User: The target is an SHSP domain-containing protein from Aspergillus: MHPRFRSFYHSHDSTSFTPPVDIFVTATQTIIHASLPGAQRSDLSVTYDASRSMLRMAGVVHRPGVDEEMYKALLIGERGHHLGVFEREVPISHNVAVEGIQARLVDGVLRVALPKVEGEVQQTDEMEEMEKEGASNELNIDGKEEEREVEDEVEGEYVKVDIQ

The starting nanobody is: QVQLVESGGGLVQAGGTLKLSCAASGSSGIIYGMAWYRQAPGKQRELVASIYINGVINYADSVKGRFTISKDNAENTLYLRMNSLKPEDTAVYYCKADVYIRGSYYAYWGQGTQVTVSS

The two are predicted to dock like this:
């Protein structure tokens, strides 16, 4: 693996981090927010594996705007724990309308919307406490981004999602 | 860390009723969702029904109105009541738990219970 910025590699260049992830489940979709300050769309990957019912978010986060000369000037690097390689998998327990999956990178947050298959939307029978402590904020405004590459050479039920 | 044990499968005539159970144990995290999936011979595994901790319930179109998912939180047990069974419901039924443990999300699966619906 050759990251876009290779500052100076040592055994610690395998730096990785675990971005915080929130999961929102609504009557119409699952919405996932991953905190990735400084991430670039081209360095991120979002795929949905229907055979495992898993969303995978992966990629690398570099220091924004830091070239080799500026990196040599790095004196205090507190952001090091929020940079590097990451991978998060999140299980999804509804049928996903794969063509409607949307991913957007906005304000350093990767937002992925996984809509339910039409006709699976149901009123909940046991909503005893959910609305007071919101685990659900539906993001209805995400645009649709079709992914033609899902039919490429990806075997099984993998779906690659373009990130807006 | 989470173990799921299904029971209640068997052979039943078309039009019959079965109730599946899935007992969850050994958790050190938060089980925030549970689901039933099924896999018929030669078919891909498919969701049957799911229930999330916030009360959201999902059903596959093929089972709506016939199947009912529920969870007994005191017993930590997931149920699937299956009415009006059809031969096409024949499958191995799997229990799934979506779990959050120490900053990570996991899916745990049971070993499955066979349901066979004869005409």
């Amino acid at each position: 693996m050759h990251p876009r910025f290779r500052s100076f590699y040592h055994s610690h260049d395998s730096t990785s981090f675990t971005p915080p992830v929130d999961i929102f489940v609504t009557a119409t979709q699952t919405i996932i927010h991953a905190s990735l300050p400084g991430a670039q769309r081209s360095d991120l990957s979002v795929t949905y594996d229907a055979s495992r019912s898993m969303l995978r978010m992966a990629g690398v986060v570099h220091r924004p705007g830091v070239d080799e000369e500026m990196y040599k000037a790095l004196l205090i690097g507190e952001r090091g724990h929020h940079l590097g390689v990451f991978e998060r998998e999140v299980p999804i327990s509804h049928n996903v309308a794969v063509e409607g999956i949307q991913a957007r990178l906005v304000d350093g947050v990767l937002r992925v919307a996984l809509p339910k298959v039409e006709g699976e939307v149901q009123q909940t029978d046991e909503m005893e406490e959910m609305e007071k402590e919101g685990a659900s904020n539906e993001l209805n405004i995400d645009g649709k981004e079709e992914e033609r590459e899902v039919e490429d050479e990806v075997e099984g039920e993998y779906v690659k999602v373009d990130i807006q | 860390q989470v173990q799921l044990v299904e029971s209640g499968g068997g052979l039943v005539q078309a039009g019959g009723t079965l109730k599946l159970s899935c007992a969850a144990s050994g958790s050190s995290g938060i089980i925030y969702g549970m689901a039933w999936y099924r896999q018929a011979p030669g078919k891909q595994r498919e969701l049957v029904a799911s229930i999330y901790i916030n009360g959201v319930i999902n059903y596959a179109d093929s089972v709506k109105g016939r199947f009912t998912i529920s969870k007994d939180n005191a017993e930590n047990t997931l149920y699937l009541r299956m009415n009006s069974l059809k031969p096409e419901d024949t499958a191995v039924y799997y229990c799934k738990a979506d779990v959050y443990i120490r900053g990570s999300y996991y899916a745990y699966w049971g070993q499955g219970t066979q349901v066979t619906v004869s005409s």

Where do they meet?

Expert: Numbering sequentially along each chain, the site centres on target Val21, Ile23, Val25 and the stretch from Arg88 to Asn95. Binder Tyr105 covers a hydrophobic patch, while binder Ser50, Tyr52, Lys96 and Asp98 hydrogen-bond to target Ser93. All structures and outcomes here are computed, not measured.

User: What does the first trial give, with phenylalanine in place of the binder's Tyr32 and serine in place of Gly103?

Expert: It scores above the start, and both mutations are kept. In CDR1, the ring loses its hydroxyl and moves from target Ile23 to Pro91, a plausible nonpolar partner. In CDR3, serine preserves glycine's backbone hydrogen bond to target Arg88. Binder Tyr105 also reaches that proline, although it and binder Tyr37 lose bonds to the target backbone. Neither mutation can be credited alone.

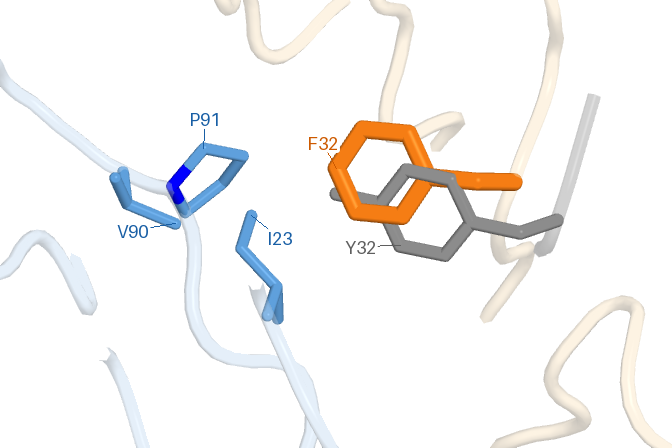
Phenylalanine (orange) in place of Tyr32 (gray), with target Ile23, Val90 and Pro91 (blue). These views use one predicted model apiece and draw its polar contacts as dashes; the text follows the consensus of the predictions, so the two can differ.

User: And proline in place of Asp98, in CDR3?

Expert: It is predicted to bind far more weakly. Aspartate lies against target Pro91 and hydrogen-bonds to Ser93, whereas the variant has no reliable placement. Proline cannot make that side-chain bond and may also distort the loop.

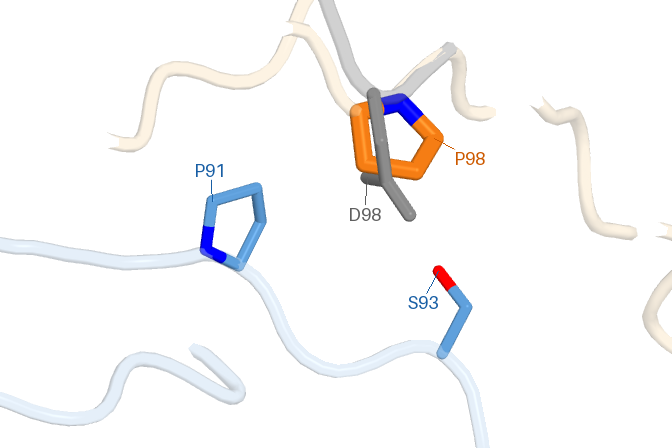
Proline in place of Asp98, overlaid on the earlier pose, with target Pro91 and Ser93.

User: What about threonine in place of Ile57, serine in place of Lys96 and tryptophan in place of Ser103?

Expert: This scores far below the best design so far, and its docking is uncertain. Beforehand, these residues contact target Met127, Ser93 and Arg88, respectively. Serine may be too short to replace lysine's hydrogen bond, or tryptophan too bulky.

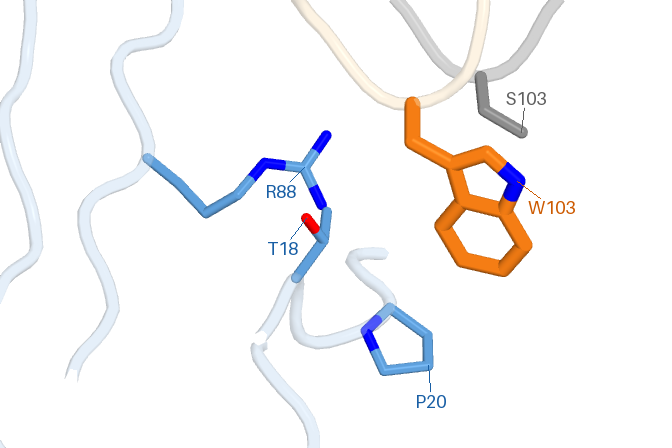
Tryptophan in place of Ser103, with target Thr18, Pro20 and Arg88.

User: Isoleucine in place of Ala35, with tyrosine in place of Asp98?

Expert: The pair is far inferior by the score, with no dependable pose. Alanine only grazes target Ser93 and aspartate bonds to it, so larger side chains may crowd this polar spot.

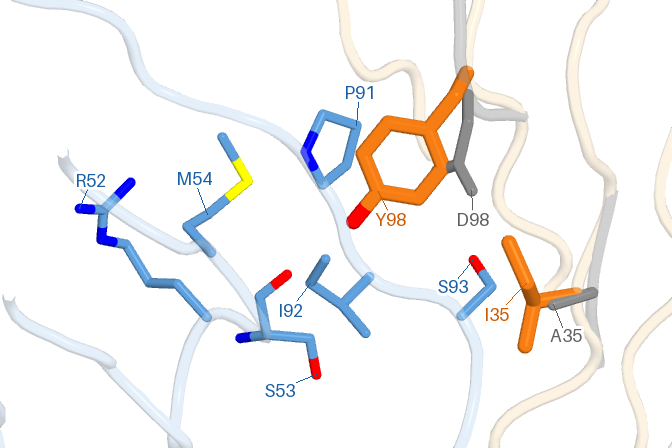
Tyrosine in place of Asp98 and isoleucine in place of Ala35, overlaid on the earlier pose, with target Ser53, Pro91 and Ser93.

User: How does alanine in place of Gly33 fare?

Expert: It is predicted to bind more tightly and is carried forward. This CDR1 glycine has no consistent target contact; alanine brushes target Ser93, and the pose shifts. So light a touch explains little, though alanine might steady the loop.

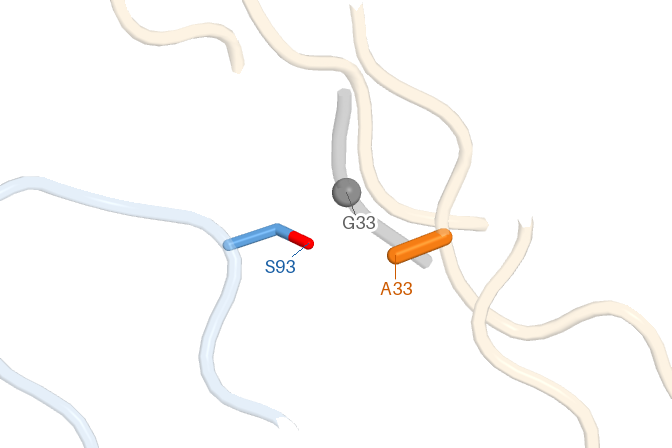
Alanine in place of Gly33, with target Ser93.

User: Tyrosine in place of Asn54, asparagine in place of Asp98 and arginine in place of Ser103?

Expert: Together they score far below the best design so far. The original residues hydrogen-bond to target Val25, Ser93 and Arg88, respectively, and the variant cannot be placed confidently. Asparagine keeps aspartate's shape without its charge, which might matter, but the other mutations could equally be responsible.

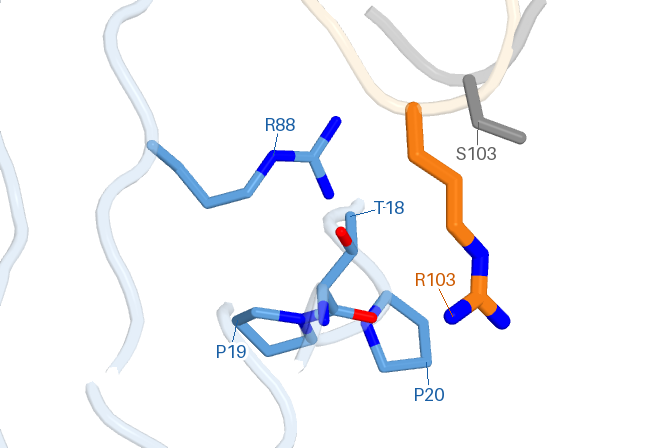
Arginine in place of Ser103, overlaid on the earlier pose, with target Thr18, Pro20 and Arg88.

User: Methionine in place of Tyr59, histidine in place of Ser104 and phenylalanine in place of Tyr105?

Expert: This trial is superior by the score, and all three are kept. The pose shifts, and position 59 in CDR2, lacking a steady partner just beforehand, forms a backbone-to-backbone hydrogen bond with target Glu120. Histidine skims target Thr18 as well as Arg88. Phenylalanine retains tyrosine's packing against target Ile23, Arg88, Val90 and Pro91 and adds Val21. A nonpolar ring plausibly suits that patch, though its contribution is not isolated.

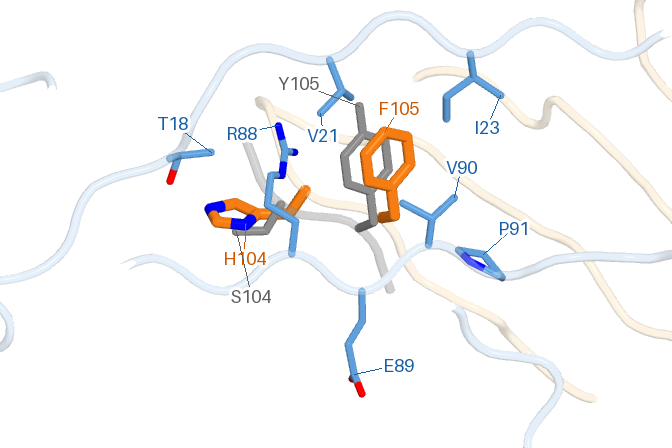
Phenylalanine in place of Tyr105 and histidine in place of Ser104, with target Thr18, Val21, Ile23, Arg88 and Pro91.

User: Histidine in place of Phe32, with tyrosine in place of Asp98?

Expert: Predicted binding is far weaker, and no convincing pose emerges. Both original residues rest on target Pro91. Histidine is more polar than phenylalanine, and tyrosine probably cannot reproduce aspartate's bond to target Ser93.

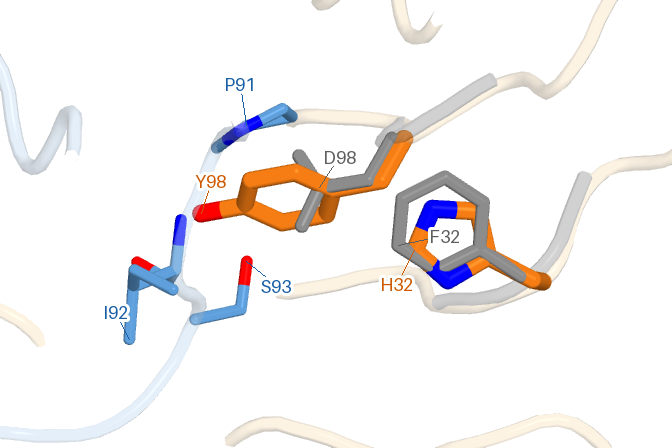
Tyrosine in place of Asp98 and histidine in place of Phe32, overlaid on the earlier pose, with target Pro91, Ile92 and Ser93.

User: Phenylalanine in place of both Gly55 and Lys96, with serine in place of Met59?

Expert: The variant scores far below the best design so far. In a shifted pose, position 55 still has no steady partner, while positions 59 and 96 lose their bonds to target Glu120 and Ser93. Binder Phe32 also slips from target Pro91 to Ile23. These losses together may explain the drop.

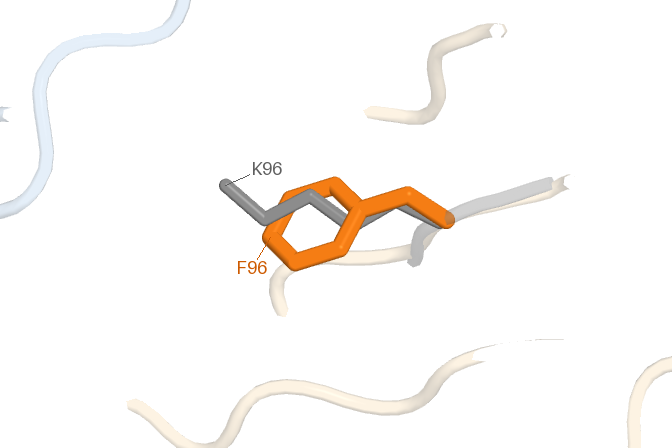
Phenylalanine in place of Lys96, with the old binder overlaid on the new pose and no target residue close enough to draw.

User: Arginine in place of both Tyr52 and Gly55, in CDR2?

Expert: This is far inferior by the score, leaving the docking unresolved. Tyrosine packs against target Val25 and bonds to the backbone of target Ser93, while glycine has no stable contact. A flexible, charged arginine may substitute poorly for that ring.

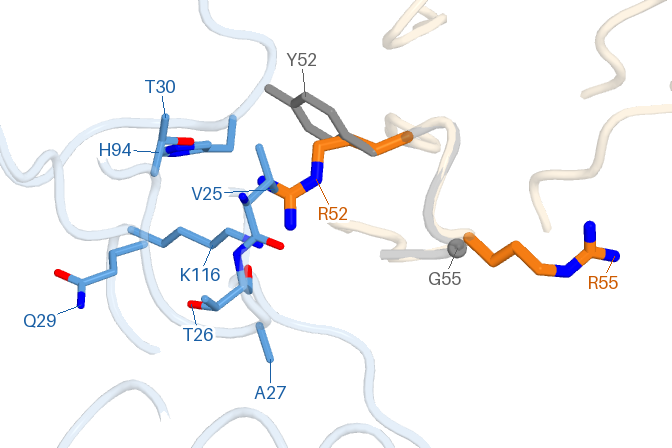
Arginine in place of Tyr52 and Gly55, overlaid on the earlier pose, with target Val25, Thr26 and His94.

User: Proline in place of both Gly55 and Ile57, with serine in place of Ala107?

Expert: It is predicted to bind far more weakly. Local contacts persist, with position 57 against target Gln122 and position 107 grazing target Pro91. However, the pose shifts and binder Lys96 loses target Ser93, perhaps because the prolines reshape CDR2.

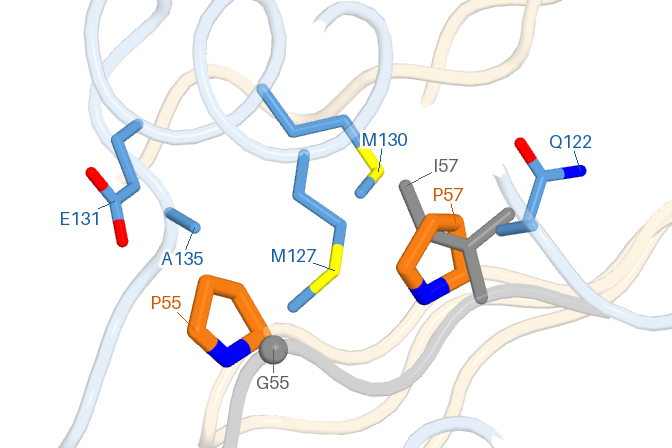
Proline in place of Ile57 and Gly55, with the old binder overlaid on the new pose, beside target Gln122, Met127 and Met130.

User: Valine in place of His104?

Expert: It scores about the same, so histidine stays. Histidine lightly touches target Thr18 and Arg88, and valine only the latter, suggesting a peripheral position.

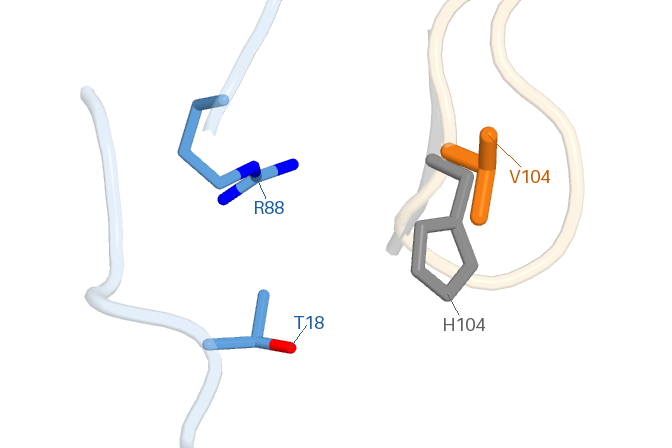
Valine in place of His104, with target Thr18 and Arg88.

User: Histidine in place of Val56, with tryptophan in place of Phe105?

Expert: They score far below the best design so far. Histidine adds target Ala27 to valine's contacts, but tryptophan loses target Arg88 and Val90. As the pose moves, binder Phe32 leaves target Pro91 and binder Lys96 loses its hydrogen bond. The larger ring may fit the patch poorly.

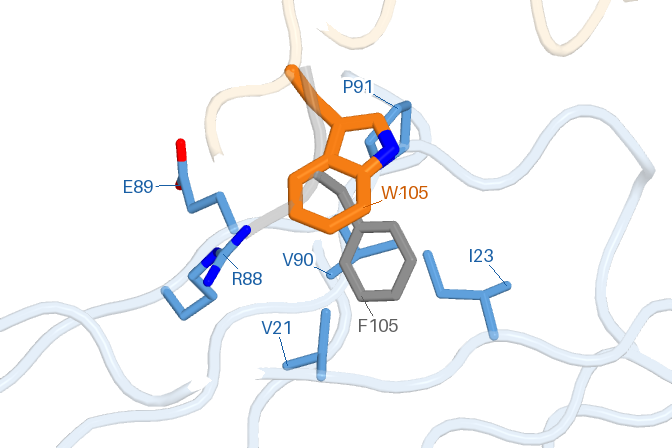
Tryptophan in place of Phe105, with target Val21, Ile23, Arg88, Val90 and Pro91.

User: Isoleucine in place of both Tyr52 and Asp98, with glutamate in place of His104?

Expert: Far weaker binding is predicted, without a trustworthy pose. Tyrosine and aspartate both hydrogen-bond to target Ser93, which isoleucine's side chain cannot do. That seems a likelier cause than the peripheral glutamate.

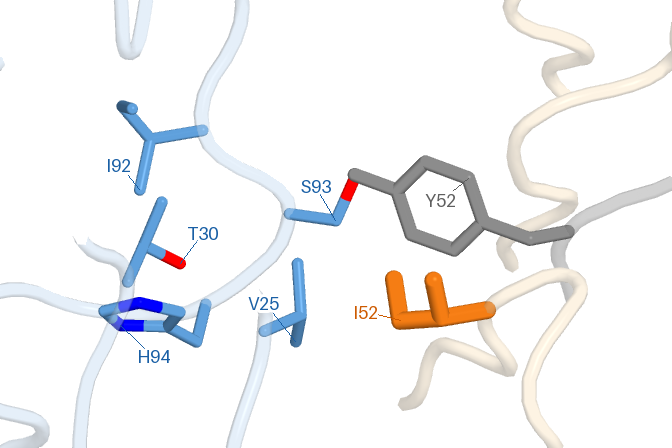
Isoleucine in place of Tyr52, with target Val25, Ser93 and His94.

User: Methionine in place of Asn54, with proline in place of Ser103?

Expert: The pair is far inferior by the score. Methionine trades asparagine's bond to the backbone of target Val25 for packing, while proline keeps the bond to target Arg88 and adds contact with Thr18. Binder Asn58 gains a bond to target Ser93, but binder Lys96 loses its own. The lost bonds may outweigh the gains.

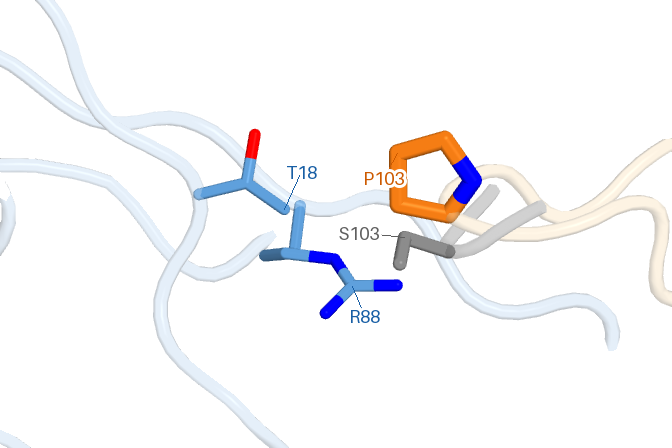
Proline in place of Ser103, with target Thr18 and Arg88.

User: Which design is best overall?

Expert: The one carrying Phe32, Ala33, Met59, Ser103, His104 and Phe105, which scores far above the start: QVQLVESGGGLVQAGGTLKLSCAASGSSGIIFAMAWYRQAPGKQRELVASIYINGVINMADSVKGRFTISKDNAENTLYLRMNSLKPEDTAVYYCKADVYIRSHFYAYWGQGTQVTVSS

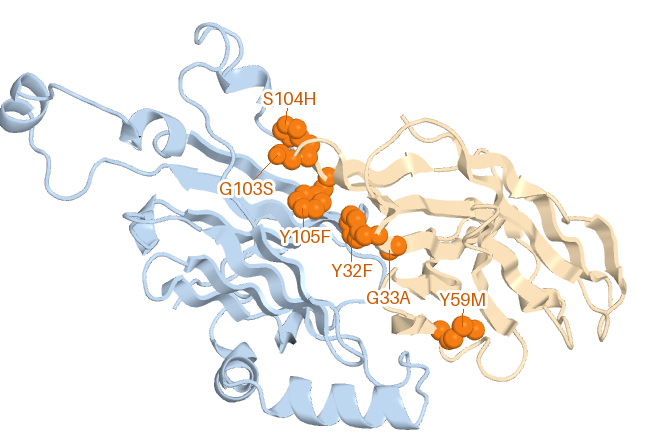
The final complex, with the target pale blue, the binder pale orange and the mutated side chains as orange spheres.

User: What does this target want from a binder?

Expert: The predictions favor nonpolar rings beside a polar network. Binder Phe32 and Phe105 meet target Pro91, with the latter ring also covering target Val21, Ile23 and Val90. Binder Ser50, Tyr52, Lys96 and Asp98 supply hydrogen bonds to target Ser93, with a small alanine at position 33 alongside. Binder Asn54 bonds to target Val25, and the backbone at positions 59 and 103 holds target Glu120 and Arg88. Position 104 tolerates histidine or valine.

They disfavor disturbing the network around target Ser93: every variant that replaces binder Asp98 or loses the Lys96 bond scores far lower. Prolines or bulky replacements in CDR2 positions 52 to 57, and tryptophan at 105, also look risky, though each appears only in combination.